# Mutating an antibody Fv against a Bacillus badius DUF2283 protein

The site on the DUF2283 domain-containing protein from Bacillus badius posed a mixed chemical problem. Acidic side chains, which are costly to bury without a partner, lay among aromatic and aliphatic groups on its strands and loops. All structures and binding outcomes described here were computed, and none was measured experimentally.

Target sequence: MKKTSQITYDSFAEMGYFYLLSPLADDILSTEELDHNDEIMLDIGRQVPIIGIEFEGETAKKIAPFSGKNKIFKEIVLNSGETIFSFRLSDLPSKQSVKHKNIDSVVFHFADNNYQEFSGIDIIDIKLYLKEYLIQQNNDNTYI

Starting Fv: VH: QVQLQQSGPELEKPGASVKISCKASGYTSRSYYMNWVKQSHGKSLEWIGLIAESNGKTSYNQKFRGKATLTVDKSSSTAYMDLLSLTSEDSAVYFCARSDMFDHIYVYWGSGTPVTVSS VL: DIELTQSPAIMSASPGEKVTMTCSASSSSSYLHWYQQKSGTSPKRWIYDISGRFSGVPGRFSGSGSGNSYSLTISSVEAEDDATYYCQQFSPPHSTFGSGTKVEIK

Predicted complex (target, then binder):
């Protein structure tokens, strides 16, 4: 059975998509633009705050090389001792970040001061999301 | 929750044109295709074509090139299909159906618009 | 375009019987789905990705297949299963429907 990849790019529609939850696992309640960058749209869920992210324009082109990839988040322990799930497009440091005004659990990072160079996503409230969907597990490599 | 509301039945004469609408409600995602499907009485489904709401790009079944024209109005979340130069062979029920751009499943279907072309 | 051939075109079954219908593609496709259509209504989403059931689809429905050959099985038909079943494929940017299998329940 073929599964939809976590990251997809449709070159005909010129749209990128980034699932934070397996497709069909939750209902989309609304779709909202991210503050500061109208090429990023948030699919708001019933059970999780953000089901997935729609990308347009130049930002979608940045996602396109990642089309077909799965389990690309990394588990990171912050200095505070908190654990987050983190994804980055590149090694460039984050210069700006933004979140939806009513959603504290997911943070969007940019490598520039004008919110144009999307560079990554942090999931702060990891209890709302499934680790086995987002992160490559040792068991996934079929060890003995 | 997502509903596709199609315009009402059409009765036309040969040679006329008709414009069918399909309005989406529920949410405003841009990562979908609107598909159009023909079903003549007693016959199977025929895919006519699709349009990407995001950029207006279209793809047509070759049988329907020159017959059907697909457009979208993003501001009203409404897709349209124009059928040109109607003949009796165009008499059918026409469905709009929305597919996502990843699995291409027709998750939501309109109720259908009957088109009758009199002889 | 990929052609989808469904067989049989029409079949009859009594309640409780097992029913299997097939969908053969002219070439390999990555996306194959099934829809149910009752007389006078719009098609409804039924089976996705060969074998996935949408919410509300009875467990007696199962899809299978690989390569160019697919099937839809109803393990024990019920009166409400009286409908036409269509397979559908997508090979970007074109879609194709099969000719349909009409299941009549006696």

Numbering is sequential along each chain. Antibody residues carry the prefix VH or VL, and unprefixed residues belong to the target. Each mutant was compared with the template, the best design up to that point.

## VH K57R with VL Y31W/P93Y

This mutant ranked better than the starting Fv and became the template. VL Tyr93 kept the proline's contact with Phe12 and added a hydrogen bond to Asp10, while the larger VL Trp31 reached Lys2 more fully. VH Arg57 stayed against Phe12 but lacked the lysine's salt bridge to Glu14. The light-chain gains may have outweighed that loss.

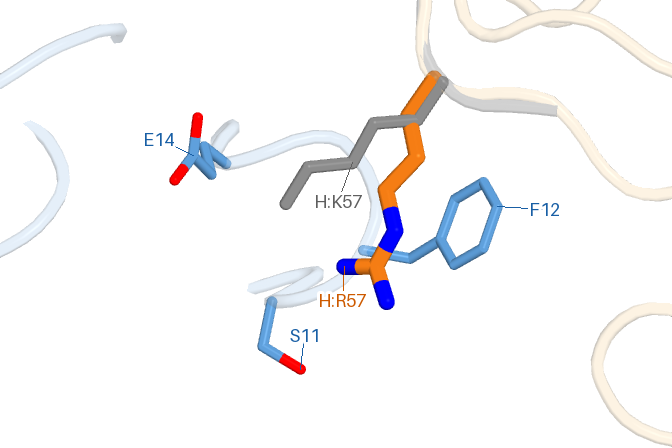
VH K57R beside Ser11, Phe12 and Glu14, with the old side chain gray, the new one orange and target residues blue. Each close-up shows one of several predicted models, with close polar atoms joined by dashes; only those that persist from model to model count as bonds in the text.

## VH R30Y/M101V with VL S29T

Predicted affinity decreased with these mutations. VH Tyr30 still lay against Met15 and Glu56, but the salt bridge to Glu56 and a backbone hydrogen bond to Glu54 disappeared. VH Met101 had spanned Thr8, Asp10 and Met15 through Tyr17, whereas the shorter valine only grazed the surface, a plausible cost. VL position 29 made no steady contact in either form.

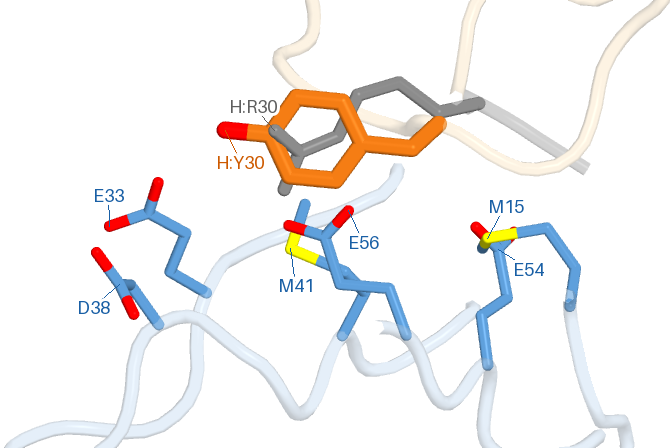
VH R30Y with Met15, Glu54, Glu56 and neighboring target residues.

## VH Y33F with VL Y93R

The pair was predicted to destabilize the complex. Both new side chains still touched Phe12, but the two tyrosine hydrogen bonds to Asp10 were gone, and the arginine formed no salt bridge in their place. Leaving this carboxylate without either donor probably explained the decline.

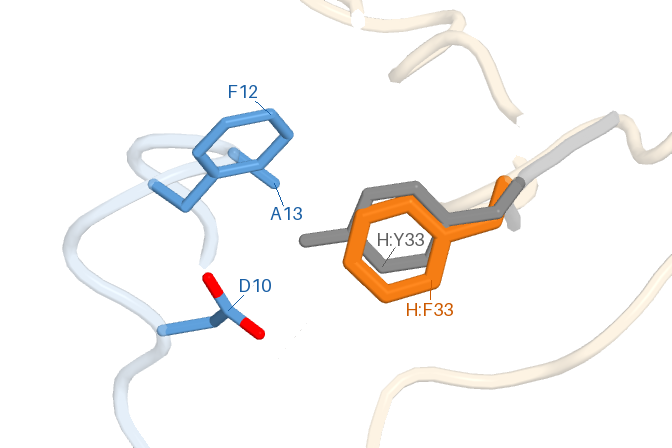
VH Y33F beside Asp10, Phe12 and Ala13.

## VH N55Y with VL D49Y/Y93R

This mutant ranked far worse. No reliable pose emerged, so its contacts could not be read. In the template, VH Asn55 had hydrogen-bonded to Glu14 and the backbone of Phe12 and Ala13, VL Asp49 to the Lys2 backbone, and VL Tyr93 to Asp10. All three polar anchors were replaced at once.

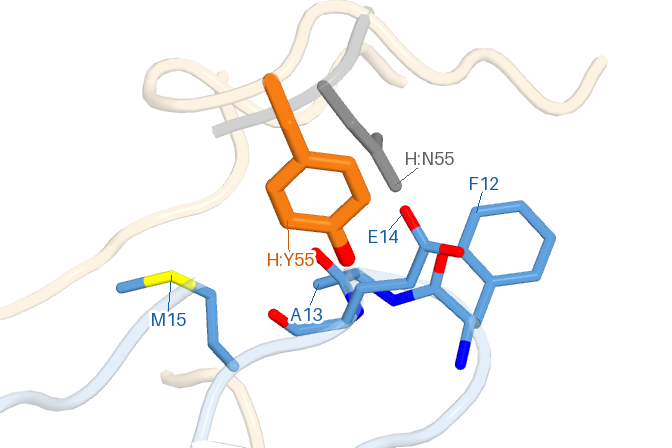
VH N55Y, laid onto the template's pose, near Phe12, Ala13, Glu14 and Met15.

## VH S29H/R30Y/S31M

Predicted affinity was essentially unchanged, and the template was retained. The three CDR-H1 hydrogen bonds to Glu54 and the salt bridge to Glu56 vanished, with only VH His29 still brushing Glu54. The contacts did not explain this tolerance, which suggested that these polar bonds, including those of VH Arg30, contributed little net stability.

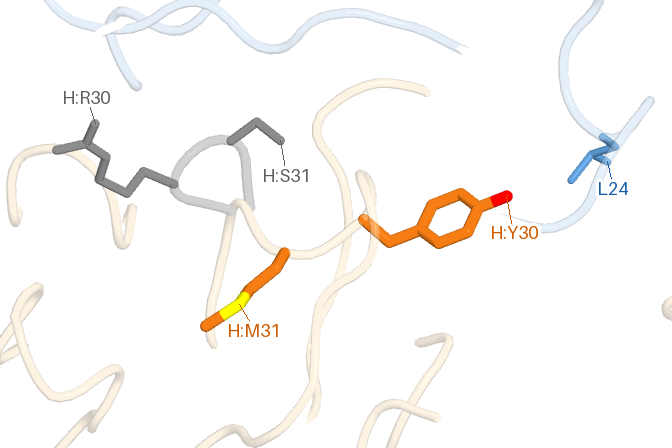
VH R30Y/S31M with Leu24, the template laid onto the mutant's pose.

## VH N55S with VL S29N/Y93F

Binding was predicted to be much weaker, and the complex could not be placed with confidence. Serine was probably too short to reproduce the hydrogen bonds of VH Asn55, and VL Phe93 lacked the hydroxyl that had engaged Asp10. VL Ser29 had had no stable contact to lose.

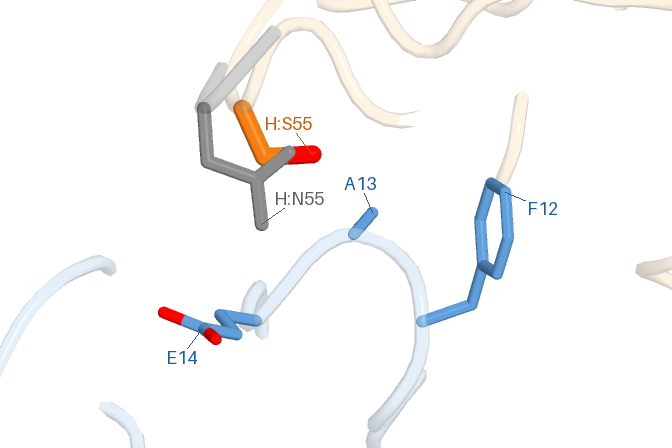
VH N55S beside Phe12, Ala13 and Glu14.

## VH Y33R/L50Y/S59V

These mutations were predicted to destabilize the complex severely. The Fv adopted a different pose, in which VH Arg33 retained none of the tyrosine's contacts with Asp10, Phe12 and Ala13. VH Tyr50 lost the leucine's packing on Phe12, although VH Val59 now rested against that ring. Added charge and bulk may have spoiled the nonpolar fit around Phe12.

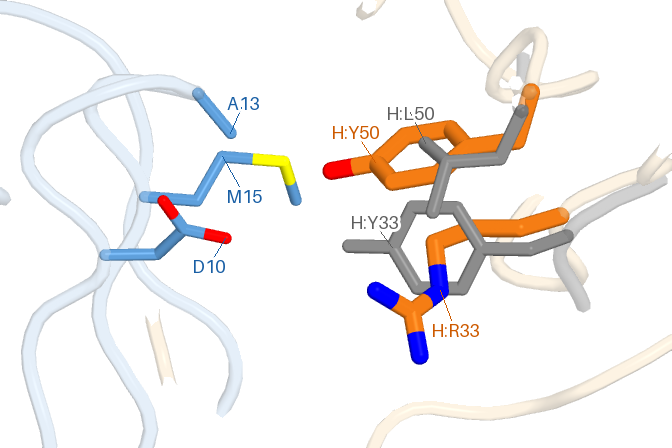
VH Y33R/L50Y with Asp10, Ala13 and Met15, the template laid onto the mutant's pose.

## VH R30T/R57P

Predicted affinity fell sharply, with no dependable pose. The mutations removed the arginine paired with Glu56 and the one lying on Phe12. Because VH Arg30 had been replaceable earlier, its lost salt bridge seemed an insufficient explanation. Proline may have strained CDR-H2, but its effect was not isolated.

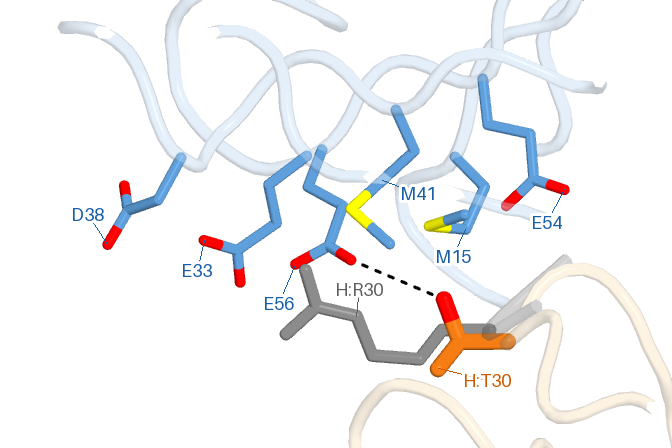
VH R30T with Met15, Glu54, Glu56 and neighboring target residues.

## VH Y27I/R57P with VL Y93R

The mutant ranked worse than the template. VH Ile27 gave up the tyrosine's packing on Ile28, Ser30 and Thr31. VH Pro57 still touched Phe12, so proline there was compatible with docking, though nearby VH Asn55 lost its bond to Glu14. VL Arg93 again failed to engage Asp10. New salt bridges to Glu33 and Glu56 elsewhere evidently did not compensate.

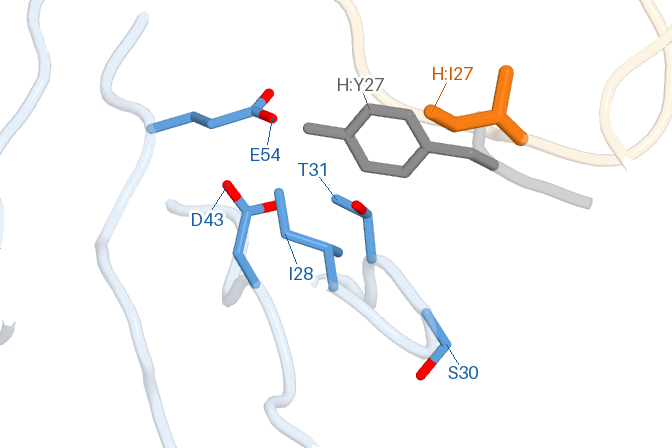
VH Y27I with Ile28, Ser30, Thr31, Asp43 and Glu54.

## VH S31A/D100R/D103Y

This mutant was predicted to bind more tightly and became the template. Neither CDR-H3 aspartate had made a steady contact. In their place, VH Arg100 formed a salt bridge with Asp43, and VH Tyr103 packed against Thr4, Pro23 and Leu24. VH Ala31 stayed against Glu54 without the serine's hydrogen bond. Removing two negative charges near an acidic surface plausibly helped.

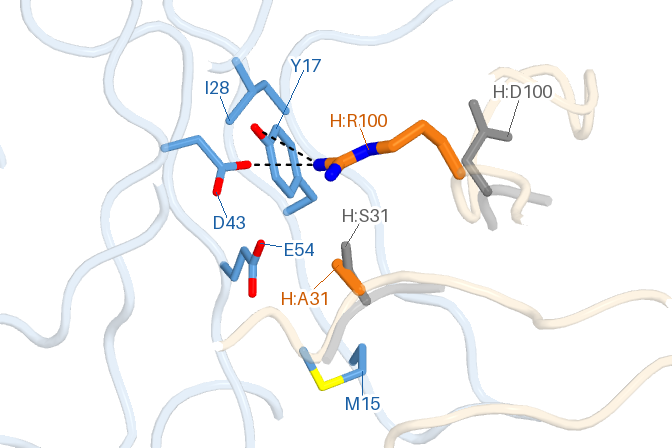
VH S31A/D100R with Met15, Tyr17, Ile28, Asp43 and Glu54.

## VH T28K/Y103D with VL Y93L

The ranking barely moved, and the template stayed. VH Lys28 touched Met41 as the threonine had. VH Asp103 lost most of the tyrosine's packing, and VL Leu93 kept Phe12 but not Asp10, while VH Arg100 gained a hydrogen bond to Tyr19. Neither tyrosine therefore appeared indispensable, which pointed indirectly to VH Arg100 as a source of the preceding gain.

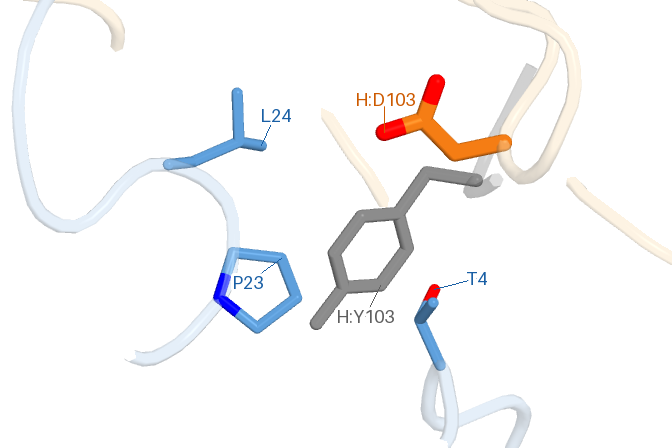
VH Y103D beside Thr4, Pro23 and Leu24.

## VH N55H/S59W/Y108V

Much weaker binding was predicted for this mutant. The pose shifted, VH His55 kept none of the asparagine's contacts, and VH Tyr33 lost its bond to Asp10. VH Trp59 packed on Phe12, which the serine had only skimmed, but its bulk may have displaced the loop. VH Y108V removed just a marginal contact with Ile28.

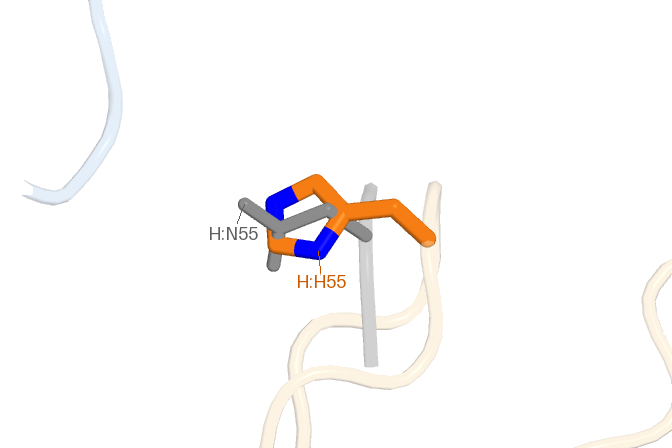
VH N55H, the template laid onto the mutant's pose, with no target residue close enough to draw.

## VH M101I/I105Y

Predicted affinity increased, and this mutant became the template. VH Ile101 kept only Asp10 among the methionine's partners, while VH Tyr105 turned a glancing contact into packing on Leu24 and Ala25. The pose shifted, bringing VH Phe102 from Thr4 and Pro23 onto Asp10 and Met15, and VH Arg100 gained a hydrogen bond to Thr31. The aromatic ring seemed to take over surface vacated by the methionine.

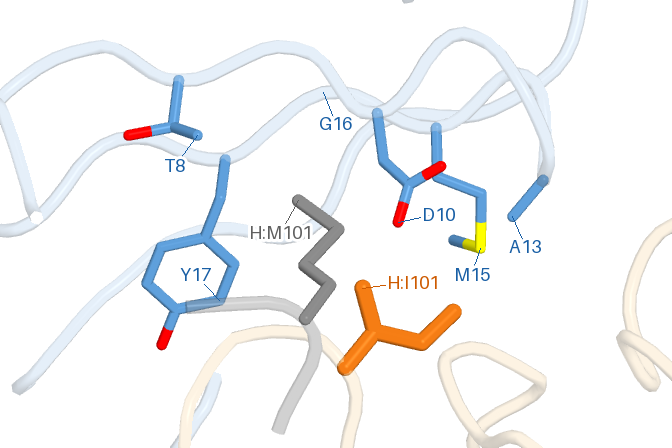
VH M101I with Thr8, Asp10, Ala13, Met15, Gly16 and Tyr17.

## VH I101M/F102L

This pair ranked worse and was not kept. The pose moved again, and VH Met101 returned to Met15. VH Phe102 had covered Thr8, Asp10 and Met15 through Tyr17, with a backbone hydrogen bond to Tyr19, whereas the leucine sat against Thr4, Tyr19 and Pro23. VH Arg100 lost its contacts with Ile28, Thr31 and Glu54. The flat ring probably suited these strands better and helped position CDR-H3.

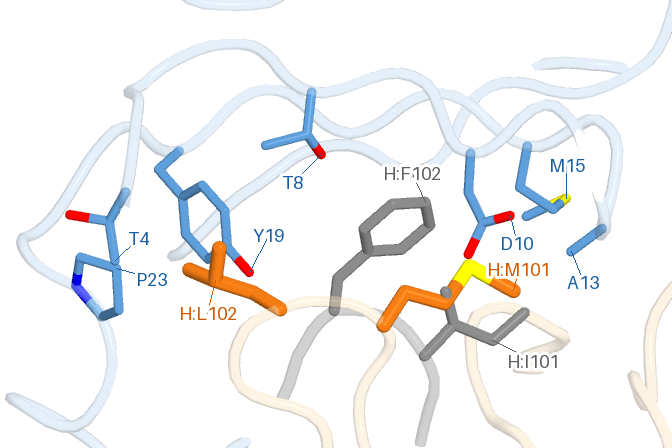
VH I101M/F102L with Thr4, Thr8, Asp10, Ala13, Met15, Tyr19 and Pro23.

## The resulting design

The best design carried VH S31A/K57R/D100R/M101I/D103Y/I105Y and VL Y31W/P93Y. It ranked far better than the starting Fv, with a confidently predicted interface.

Final Fv: VH: QVQLQQSGPELEKPGASVKISCKASGYTSRAYYMNWVKQSHGKSLEWIGLIAESNGRTSYNQKFRGKATLTVDKSSSTAYMDLLSLTSEDSAVYFCARSRIFYHYYVYWGSGTPVTVSS VL: DIELTQSPAIMSASPGEKVTMTCSASSSSSWLHWYQQKSGTSPKRWIYDISGRFSGVPGRFSGSGSGNSYSLTISSVEAEDDATYYCQQFSPYHSTFGSGTKVEIK

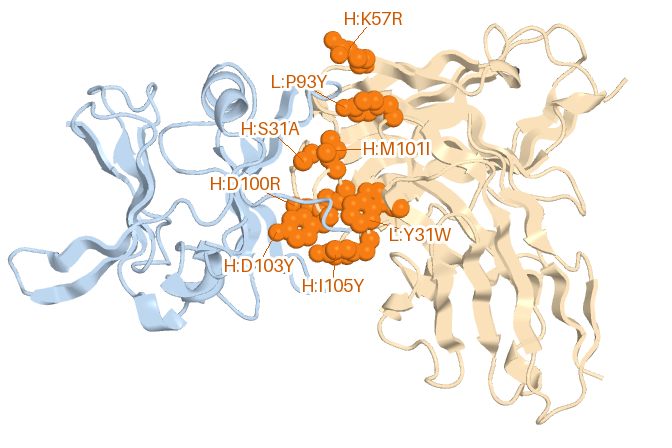
The final complex, with the target pale blue, the Fv pale orange and side chains that differ from the start as orange spheres.

## What the predictions favored

Because mutations were always combined, preferences at single positions remained inferences. Around Phe12, the predictions favored close packing from VH Tyr33, VH Leu50, VH Ala52, VH Arg57 and an uncharged residue at VL 93. Polar anchoring came from the VH Tyr33 hydroxyl at Asp10 and the compact amide of VH Asn55 at Glu14 and the adjacent backbone.

In CDR-H3, they favored a cation at VH 100 for Asp43 and Glu54, and isoleucine at VH 101 beside phenylalanine at VH 102 on the strands. Tyrosines at VH 103, 105 and 106 covered the stretch from Pro23 to Ile28, although VH 103 and the CDR-H1 positions VH 29 to 31 tolerated change.

The changes to avoid were those seen only in poorer mutants, chiefly replacing VH Asn55, VH Tyr33 or VH Phe102, adding bulk at VH 50, and placing proline at VH 57 or arginine at VL 93.